Designing a Minibinder for a Hemerythrin-like Domain

The surface covered here is built almost entirely from helices. One stretch bristles with arginines and glutamates. Beside it lies a greasy patch of alanine, phenylalanine and methionine, bordered by a short polar loop. It belongs to a hemerythrin-like domain-containing protein from Alphaproteobacteria, and the binder set against it is a minibinder of 81 residues. Nobody has measured these affinities in the laboratory: structures and outcomes alike were computed.

Target sequence: MELAHAQMLRLCALLEEVADSLPASIDRRKCMMIACELEPLVRGIHRFEEETLLPAYERVLEQRGRGRGSVERLRAEHIEDECFAGELTEALLVLGRDGSVDNPEALGFMLRGFFEAQRRHVAFEREHVLPEIGCVEA
Starting binder sequence: MVFDEFDRDEQQYIIESLIDRLMMLAAKIVLRKKKNGEEVNPEEFRKIASKAESMRDKAKDAEGDDLKDIYDAVIDLLKEL

The two are predicted to dock like this:
């Protein structure tokens, strides 16, 4: 789990660099590289969480008589964020090929929403999910 | 989802999570309209962003019914999109 969190946070930093480069200082090669890697990385991390982390957390919540709404929210985020990753991939391909996009303000807004959402997702898992499972992966 | 059954930290996370996606959905709508050649009102998505940031700030110290009111407002905005 710690490796997956590190990979996601590195992706967030790369996306933040792209957002900061808009509209005028775009690294086109970086955009193309991120566009190729974004969806596979996001889906791979989500698969790992759904197969290992979330089932363990769900069992802990059940054992403690707590509702499963946070697990439902985390699973919904996986679905939603894979869709947003697809949208970002399309935009990053355009940005990498053309050096510009029609609406850099909207793209910047979406990039920032996405990487802040991922940082918040990781923080919740580190601060609440992992401690309650009692499973710490170093 | 039964918001009142969550503890305060979970409630905070859920609101922030929904606000993140509200902002991304608003951006997606703008990008889709531009891709389709439709006119975009830039003030409208900036209004959504401003409202989202206001709700995020209010949620930091809110509790109980006040936090529930913010959650309901976020849900209402998501339904409008």
């Amino acid at each position: 789990m710690e490796l997956a969190h590190a990979q996601m946070l590195r992706l967030c930093a790369l996306l933040e660099e792209v957002a900061d480069s808009l509209p005028a200082s775009i690294d086109r090669r970086k955009c193309m590289m991120i566009a190729c890697e974004l969806e596979p990385l996001v889906r791979g991390i989500h698969r790992f969480e759904e197969e290992t982390l979330l089932p363990a957390y769900e069992r802990v919540l059940e054992q403690r008589g707590r509702g499963r709404g946070s697990v439902e929210r985390l699973r919904a985020e996986h679905i939603e964020d894979e869709c947003f990753a697809g949208e970002l991939t399309e935009a990053l391909l355009v940005l990498g090929r053309d050096g510009s996009v029609d609406n850099p303000e909207a793209l910047g807004f979406m990039l920032r929403g996405f990487f802040e959402a991922q940082r918040r997702h990781v923080a919740f898992e580190r601060e609440h999910v992992l401690p309650e499972i009692g499973c710490v992966e170093a | 989802m039964v918001f009142d059954e969550f503890d305060r930290d979970e409630q905070q996370y859920i609101i922030e999570s929904l606000i993140d996606r509200l902002m991304m959905l608003a951006a997606k709508i703008v990008l889709r309209k531009k891709k389709n050649g439709e006119e975009v009102n830039p003030e409208e998505f900036r209004k959504i962003a401003s409202k989202a940031e206001s709700m995020r700030d209010k949620a930091k110290d809110a509790e109980g019914d006040d936090l529930k009111d913010i959650y309901d407002a976020v849900i209402d905005l998501l339904k409008e999109l």

In the starting model, the binder's first helix did most of the work. Its Tyr13 sat among the target's Leu74, Glu77, Arg120, His121 and Phe124, and its Arg21 faced the acidic Glu77, Glu80 and Asp81. Further along, Ala27 and Leu31 met the target's Met110 and Ala106, while Phe45 and Ala49 on the second helix rested against Phe109. Every binder residue discussed is numbered 56 or lower, and every target residue 57 or higher.

Each design was compared with the parent sequence, meaning the best design so far. Mutations were carried forward only when their design became the new parent.

1. This design put threonine in place of Arg21, leucine in place of Met24, tryptophan in place of Ala27 and tyrosine in place of Lys34, all on helix 1. Carrying them, the binder was probably much weaker than the parent sequence, which stayed in place. In the parent, Arg21 made salt bridges with the target's Glu77, Glu80 and Asp81, Met24 touched Phe84, Gly113 and Phe114, Ala27 met Met110, and Lys34 met Asn103. The model found no dependable placement for the variant, so its new contacts are unknown. One likely factor is that threonine brings no charge to those acids, though the four mutations were not separated.

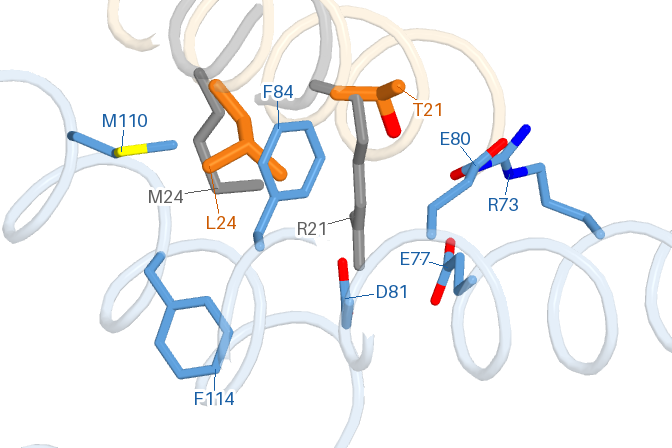
Threonine in place of Arg21 and leucine in place of Met24, new side chains orange and old ones gray, with the target's Arg73, Glu77, Glu80, Asp81, Phe84, Met110 and Phe114 in blue. These views use one predicted model apiece and draw its polar contacts as dashes; the description keeps to bonds found in a majority of the models.

2. Here alanine stood in place of Leu31 on helix 1 and in place of Arg56 on helix 2. The predicted interface was likely far worse than that of the parent sequence, which was kept. Leu31 had rested on the target's Ala106, while Arg56 sat near Arg120, a neighbor of like charge. No reliable pose came back for the variant. Alanine's small side chain probably left the greasy patch poorly filled at position 31, but the pair was tested only together.

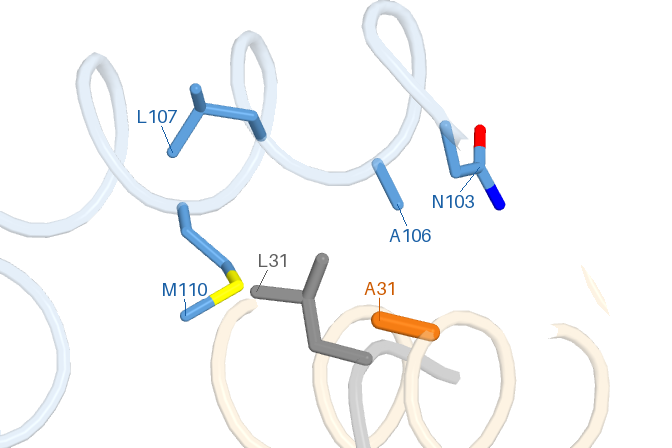
Alanine in place of Leu31, near the target's Asn103, Ala106, Leu107 and Met110.

3. Methionine in place of Tyr13, alanine in place of Ser17, asparagine in place of Asp20 and lysine in place of Arg46: probably a much worse binder, and the parent sequence stood. The first three sit on helix 1, the last on helix 2. Tyr13 had touched five target residues and hydrogen-bonded to Glu77. Ser17 hydrogen-bonded to Arg73 and Glu77, Asp20 paired with Arg120, and Arg46 paired with Glu105. The variant's placement could not be trusted. Part of the trouble may be that alanine has no polar group to replace serine's hydrogen bonds, but no single mutation can be blamed.

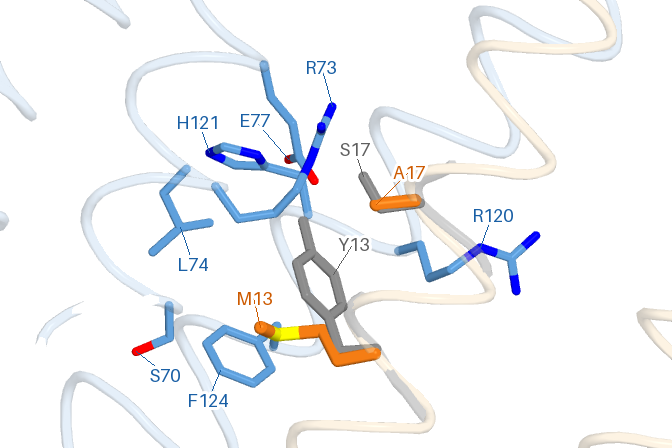
Methionine in place of Tyr13 and alanine in place of Ser17, with the target's Ser70, Arg73, Leu74, Glu77, Arg120, His121 and Phe124.

4. This design placed glutamine in place of Ser17 and serine in place of Asp20, both on helix 1. Carrying them, the binder was probably stronger than the parent sequence, and both mutations were carried forward. Ser17 had hydrogen-bonded to the target's Arg73 and Glu77. Gln17 bonded instead to Glu77, Arg120 and the backbone of Ala117, and touched all three residues. Asp20 had a salt bridge with Arg120; Ser20 kept a hydrogen bond to it and touched Gly113. Nearby, Glu10 exchanged its salt bridge with Arg66 for one with Arg73. Glutamine's longer polar side chain plausibly explains the wider reach at position 17, though the two changes came together.

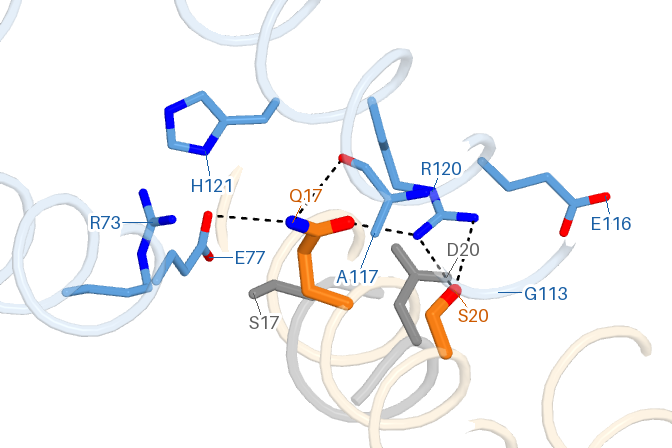
Glutamine in place of Ser17 and serine in place of Asp20, beside the target's Arg73, Glu77, Gly113, Glu116, Ala117, Arg120 and His121.

5. Next came glutamate in place of Asp4 in the opening loop, lysine in place of Arg21 and phenylalanine in place of Leu31 on helix 1, and glutamine in place of Ala49 on helix 2. The predicted interface was likely better than that of the parent sequence, and all four mutations were kept. Leu31 had touched the target's Ala106 and Met110; Phe31 also reached Ala91, Val101, Asn103 and Leu107. Lys21 held the salt bridge with Glu80 and added one with Asp81. Gln49 stayed against Phe109, as alanine had, and position 4 had no steady contact before or after. The larger aromatic ring at position 31 may account for much of the gain, but nothing here isolates it.

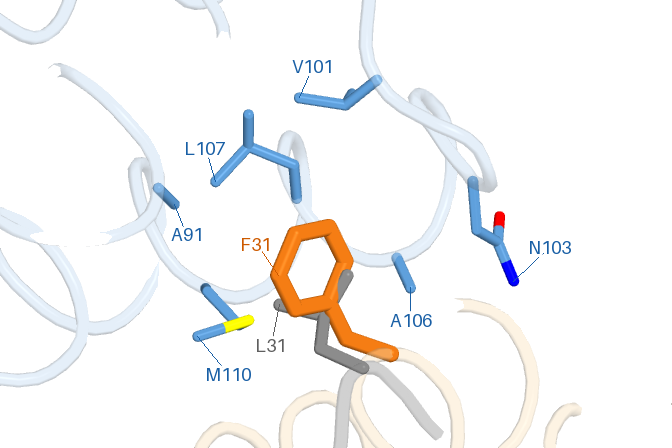
Phenylalanine in place of Leu31, surrounded by the target's Ala91, Val101, Asn103, Ala106, Leu107 and Met110.

6. Tyrosine in place of Phe6, in the opening loop, and isoleucine in place of Glu10, on helix 1: probably a worse binder, so neither mutation was kept. Phe6 had touched the target's Gly69, Ser70 and Arg73, but Tyr6 held only Gly69. Glu10 had paired with Arg66 and hydrogen-bonded to Tyr57 and Ser70, while Ile10 merely touched Ser70 and Phe124. A neutral, greasy side chain cannot pair with an arginine, which probably contributed.

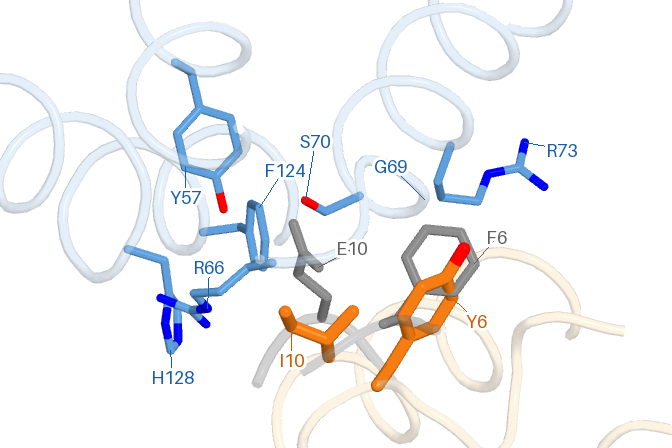
Isoleucine in place of Glu10 and tyrosine in place of Phe6, near the target's Tyr57, Arg66, Gly69, Ser70, Arg73, Phe124 and His128.

7. This design reversed two charges on helix 1, with arginine in place of Glu10 and glutamate in place of Lys28. Carrying them, the binder was probably much weaker than the parent sequence, which was retained. Glu10 had bridged to the target's Arg66, and Lys28 had lain against Phe84, Glu87 and Met110. The model did not settle on a believable pose. The likely problem is repulsion, since each mutation set like charge near like: arginine by Arg66, glutamate by Glu87.

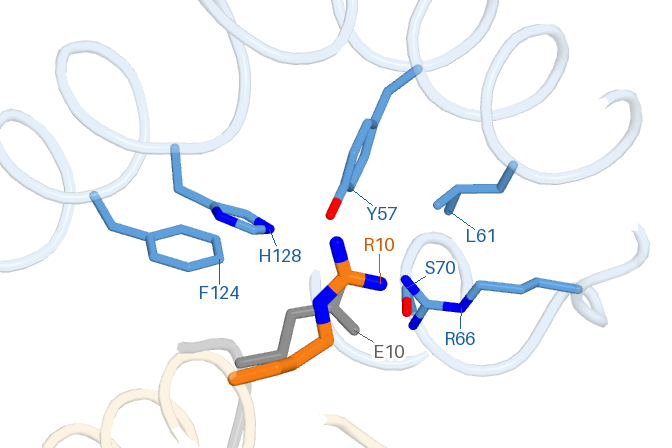
Arginine in place of Glu10, with the target's Tyr57, Leu61, Arg66, Ser70, Phe124 and His128.

8. Methionine replaced Gln17 and arginine replaced Lys35, both on helix 1. The predicted interface was likely far worse than that of the parent sequence, which remained. Gln17 had hydrogen-bonded to the target's Glu77, Arg120 and the backbone of Ala117. Lys35 had only grazed Asp102, and arginine keeps its positive charge. The variant's pose was too uncertain to read. Methionine is of similar length but cannot hydrogen-bond as glutamine does, a plausible reason, though the effect of arginine was not tested alone.

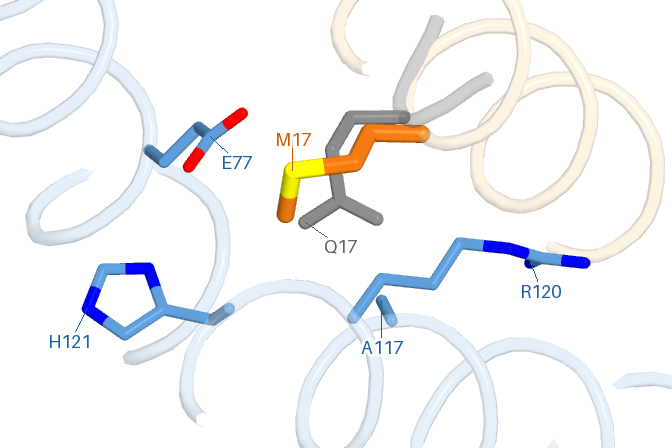
Methionine in place of Gln17, by the target's Glu77, Ala117, Arg120 and His121.

9. Methionine in place of Lys28, leucine in place of Phe31, lysine in place of Arg32 and glycine in place of Lys34, all on helix 1: probably a neutral change, and the parent sequence was kept. Leu31 touched only the target's Ala106 and Leu107, where Phe31 had met six residues. Met28 kept Glu87 and Met110 but lost Phe84, Lys32 preserved the salt bridge with Glu87, and Gly34 just brushed Asp102. Small gains elsewhere, such as Lys21 touching Phe84 and Met23 touching Phe109, may have balanced the losses.

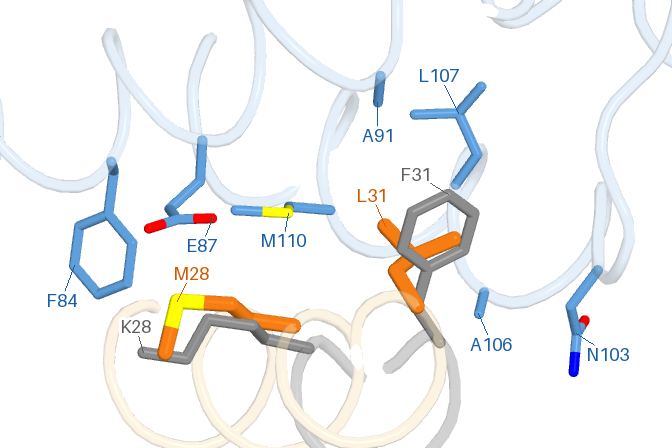
Leucine in place of Phe31 and methionine in place of Lys28, with the target's Phe84, Glu87, Ala91, Asn103, Ala106, Leu107 and Met110.

10. This design had glutamate in place of Asp7, in the opening loop, and alanine in place of Phe45, on helix 2. Carrying them, the binder was probably much weaker than the parent sequence, which stayed unchanged. Asp7 had paired with the target's Arg66 and hydrogen-bonded to His128, while Phe45 had rested on Phe109. No pose could be relied on. Glutamate keeps the negative charge, so the loss of phenylalanine's bulk is the easier suspect, but the two were not separated.

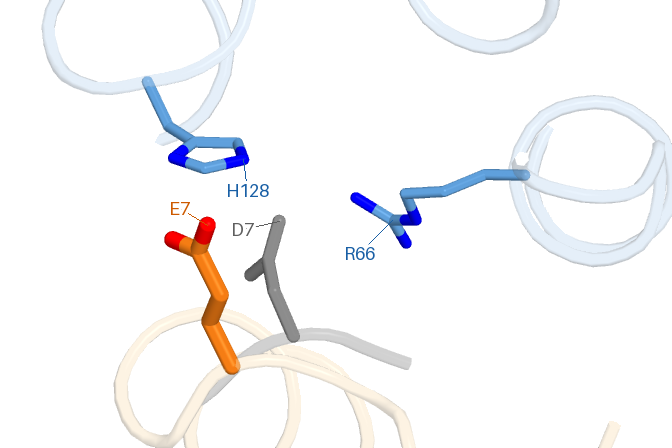
Glutamate in place of Asp7, close to the target's Arg66 and His128.

11. Glutamine replaced Glu16 and isoleucine replaced Met24, both on helix 1. The predicted interface was likely better than that of the parent sequence, and both mutations were carried forward. Glu16 had a salt bridge with the target's Arg120; Gln16 still touched that arginine, now with a hydrogen bond from its own backbone. Ile24 kept all three of methionine's neighbors, Phe84, Gly113 and Phe114. Ser20 gained contacts with Gly113 and Ala117 and a hydrogen bond to the backbone of Gly113. Those gains may have helped, but other contacts were lost, and the overall result is only partly explained.

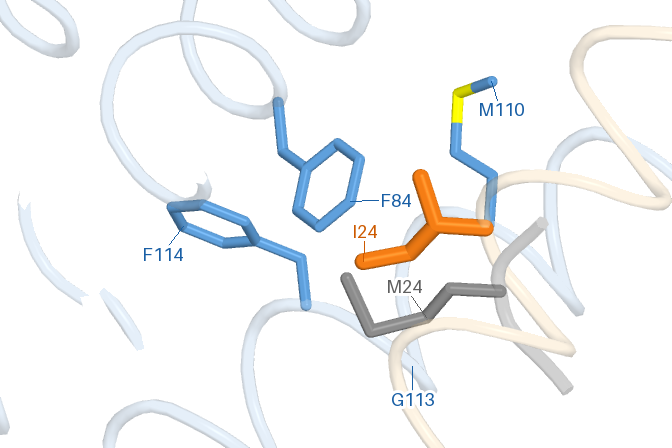
Isoleucine in place of Met24, among the target's Phe84, Met110, Gly113 and Phe114.

12. Glutamate in place of Arg8 and leucine in place of Phe31, both on helix 1: probably a neutral change, so the parent sequence was kept. Position 8 had no steady contact with the target in either version. Phe31 had touched Ala106, Leu107 and Met110, and Leu31 still held Ala106 and Met110. Arg56 lost its salt bridge with Glu116, while Ile24 gained contact with Met110. Leucine is greasy too, which probably let it serve nearly as well.

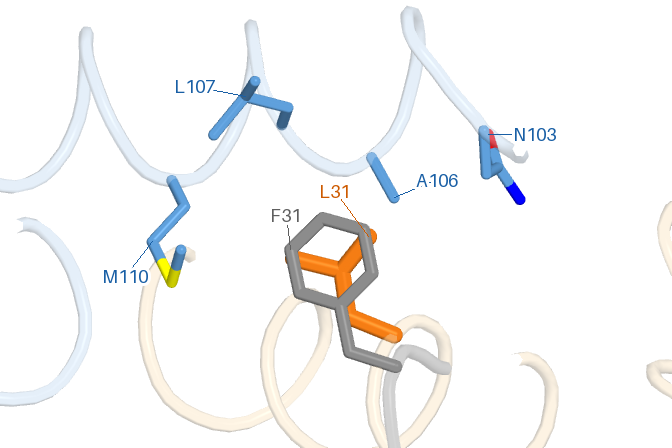
Leucine in place of Phe31, facing the target's Asn103, Ala106, Leu107 and Met110.

13. This design carried glutamate in place of Val30, on helix 1, and threonine in place of Phe45, on helix 2. With them, the binder was probably weaker than the parent sequence, which was retained. Val30 had rested on the target's Asn103 and Ala106, which Glu30 only skimmed. Phe45 had touched Glu105, Ala106 and Phe109, and Thr45 held none of them steadily. Glu10 also lost its salt bridge with Arg73. Both new side chains are more polar than the old, a poor match for the greasy part of this surface.

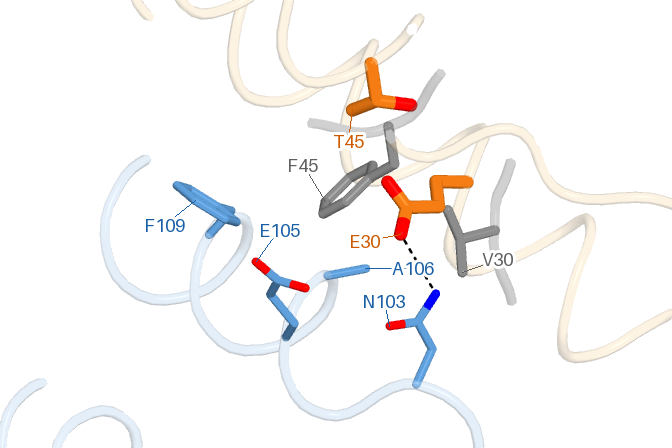
Glutamate in place of Val30 and threonine in place of Phe45, next to the target's Asn103, Glu105, Ala106 and Phe109.

14. Four mutations came together: asparagine in place of Asp9 and arginine in place of Phe31 on helix 1, then lysine in place of Phe45 and tryptophan in place of Arg56 on helix 2. The predicted interface was likely far worse than that of the parent sequence, which held its place. Asp9 had touched the target's His128, and Arg56 had paired with Glu116. Phe31 and Phe45 had both met Ala106, among other neighbors. The model offered no firm pose. Putting positive charge where two phenylalanines had met greasy side chains probably hurt, though each mutation's share is unknown.

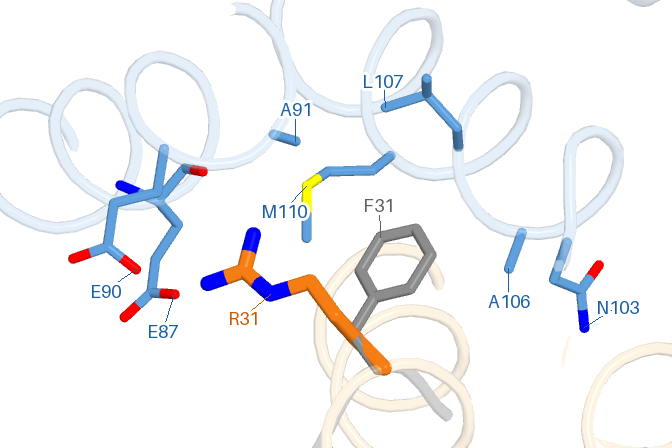
Arginine in place of Phe31, near the target's Glu87, Glu90, Ala91, Asn103, Ala106, Leu107 and Met110.

15. Serine in place of Met1, at the start of the chain, and methionine in place of Lys28, on helix 1: probably a neutral change, and the parent sequence went on as before. Met1 had scarcely met the target's Arg73, and Ser1 made no steady contact. Lys28 had a salt bridge with Glu87; Met28 lost it but still touched Glu87 and added Phe84. That greasy contact may have made up for the missing charge pair.

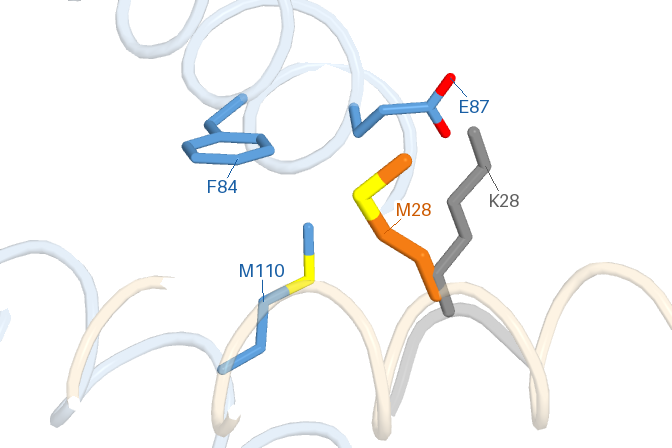
Methionine in place of Lys28, with the target's Phe84, Glu87 and Met110.

16. On helix 1, isoleucine replaced Lys21 and glutamate replaced Lys34. Carrying them, the binder was probably much weaker than the parent sequence, which was kept. Lys21 had paired with the target's Glu80 and touched Phe84, and Lys34 had lain against Asp102. The variant's position on the target could not be modelled with confidence. Each mutation removed a positive charge beside an acidic residue, a likely cause, although their effects cannot be divided.

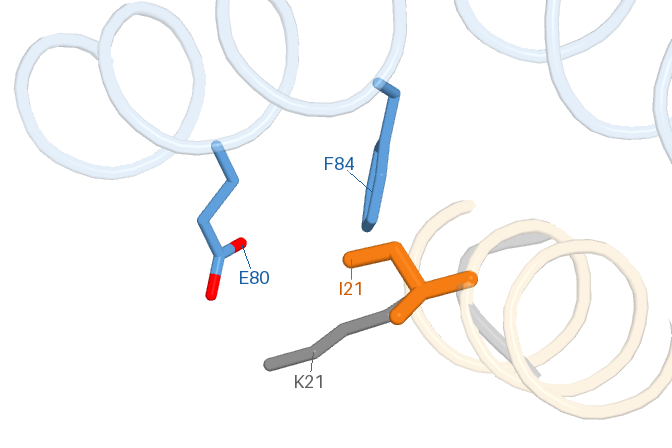
Isoleucine in place of Lys21, beside the target's Glu80 and Phe84.

17. This design put leucine in place of Phe6, in the opening loop, and tryptophan in place of Gln17, on helix 1. The predicted interface was likely worse than that of the parent sequence, which remained. Leu6 touched the target's Gly67 instead of Gly69. Gln17 had held Glu77, Ala117 and Arg120; Trp17 kept Glu77, added Glu80 and a hydrogen bond to Asp81, and lost the other two. Tyr13 also lost contact with Arg73 and Glu77. Tryptophan's bulk may have disturbed this crowded spot.

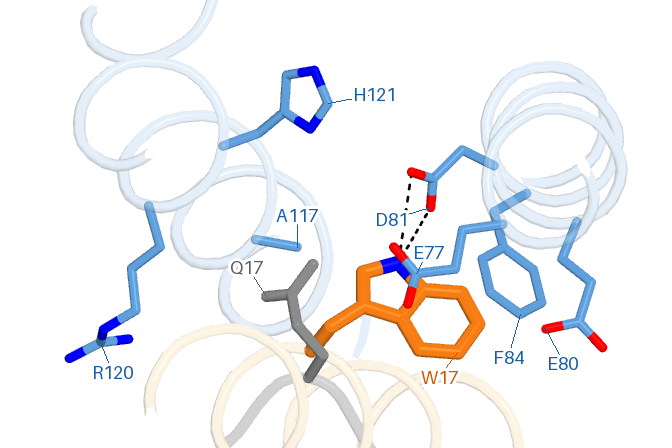
Tryptophan in place of Gln17, with the target's Glu77, Glu80, Asp81, Phe84, Ala117, Arg120 and His121.

18. Valine in place of Asp9 and isoleucine in place of Ala27, both on helix 1: probably a worse binder, and neither mutation was kept. Locally, both gained contacts. Val9 touched the target's Phe124 as well as His128, and Ile27 added Phe109 to Ala106 and Met110. Elsewhere, Glu10 lost its salt bridge with Arg73, and Tyr13 lost its contact with the same arginine. Losing that charge pair may have outweighed the greasy gains.

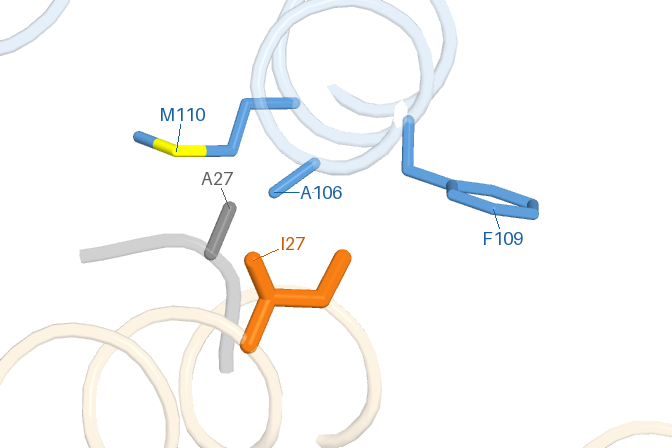
Isoleucine in place of Ala27, against the target's Ala106, Phe109 and Met110.

19. Arginine replaced Tyr13 on helix 1, and glycine replaced Phe45 on helix 2. Carrying them, the binder was probably much weaker than the parent sequence, which was left as it was. Tyr13 had touched five target residues, with hydrogen bonds to Glu77 and His121. The modelled binder shifted, and Arg13 met only Phe124 and His128. Gly45 barely reached Phe109, and Glu10 lost Arg73. Arginine's positive charge probably suits a site lined by Arg73 and Arg120 poorly, but the glycine may matter as much.

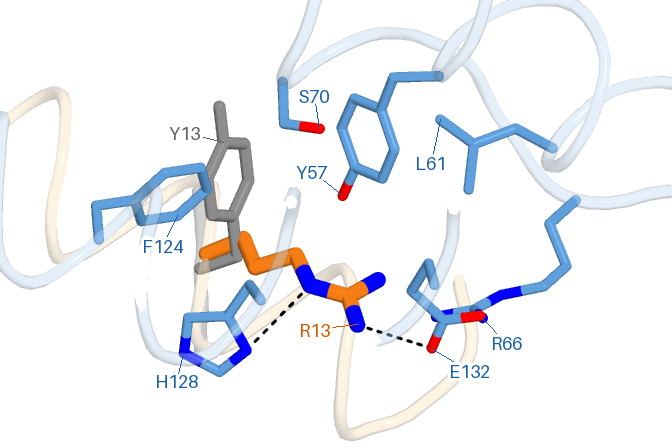
Arginine in place of Tyr13, near the target's Tyr57, Leu61, Arg66, Ser70, Phe124, His128 and Glu132.

The overall best was design 11, predicted to bind much better than the starting sequence. It differs from the start by glutamate at position 4, glutamine at 16, 17 and 49, serine at 20, lysine at 21, isoleucine at 24 and phenylalanine at 31.

Final binder sequence: MVFEEFDRDEQQYIIQQLISKLMILAAKIVFRKKKNGEEVNPEEFRKIQSKAESMRDKAKDAEGDDLKDIYDAVIDLLKEL

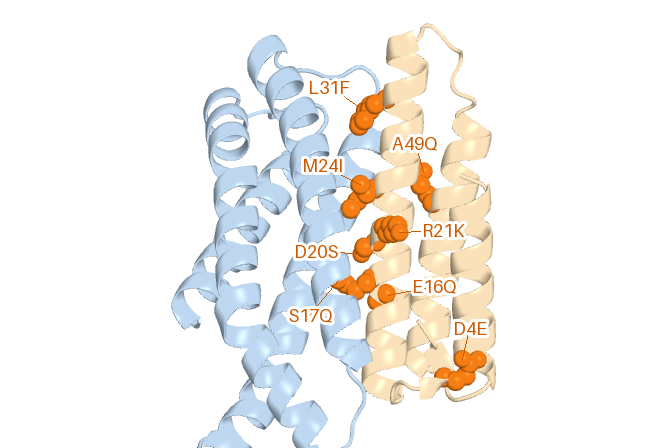
The whole final complex, with the target in pale blue, the binder in pale orange and the side chains that differ from the start shown as orange spheres.

What does this target want from a binder? The predictions favor a first helix with two characters. Its early part faces arginines, glutamates and histidines, and needs polar or charged partners. Tyrosine is favored at position 13, where methionine and arginine both came in much weaker designs. Glutamine is favored at 17 over alanine, methionine and tryptophan, and glutamate at 10, facing Arg66 or Arg73. Position 21 appears to want a positive charge toward Glu80: lysine was accepted, while threonine and isoleucine came in designs predicted to fail badly.

Further along, the surface turns greasy. Position 31 favors a large hydrophobic side chain, with phenylalanine and leucine close to interchangeable; alanine and arginine fared badly in company. Position 45 favors phenylalanine, since alanine, threonine, lysine and glycine all appeared in weaker designs. Small alanine at 27 seems preferable to isoleucine or tryptophan. Position 28 is more forgiving, as methionine did about as well as lysine, but glutamate there would face Glu87.

Above all, the predictions advise against placing like charges together, polar groups on the greasy patch, or bulk where the fit is already close. Most mutations were tested in groups, so these preferences are safest where several designs agree, as at positions 13, 17 and 45, and more tentative elsewhere.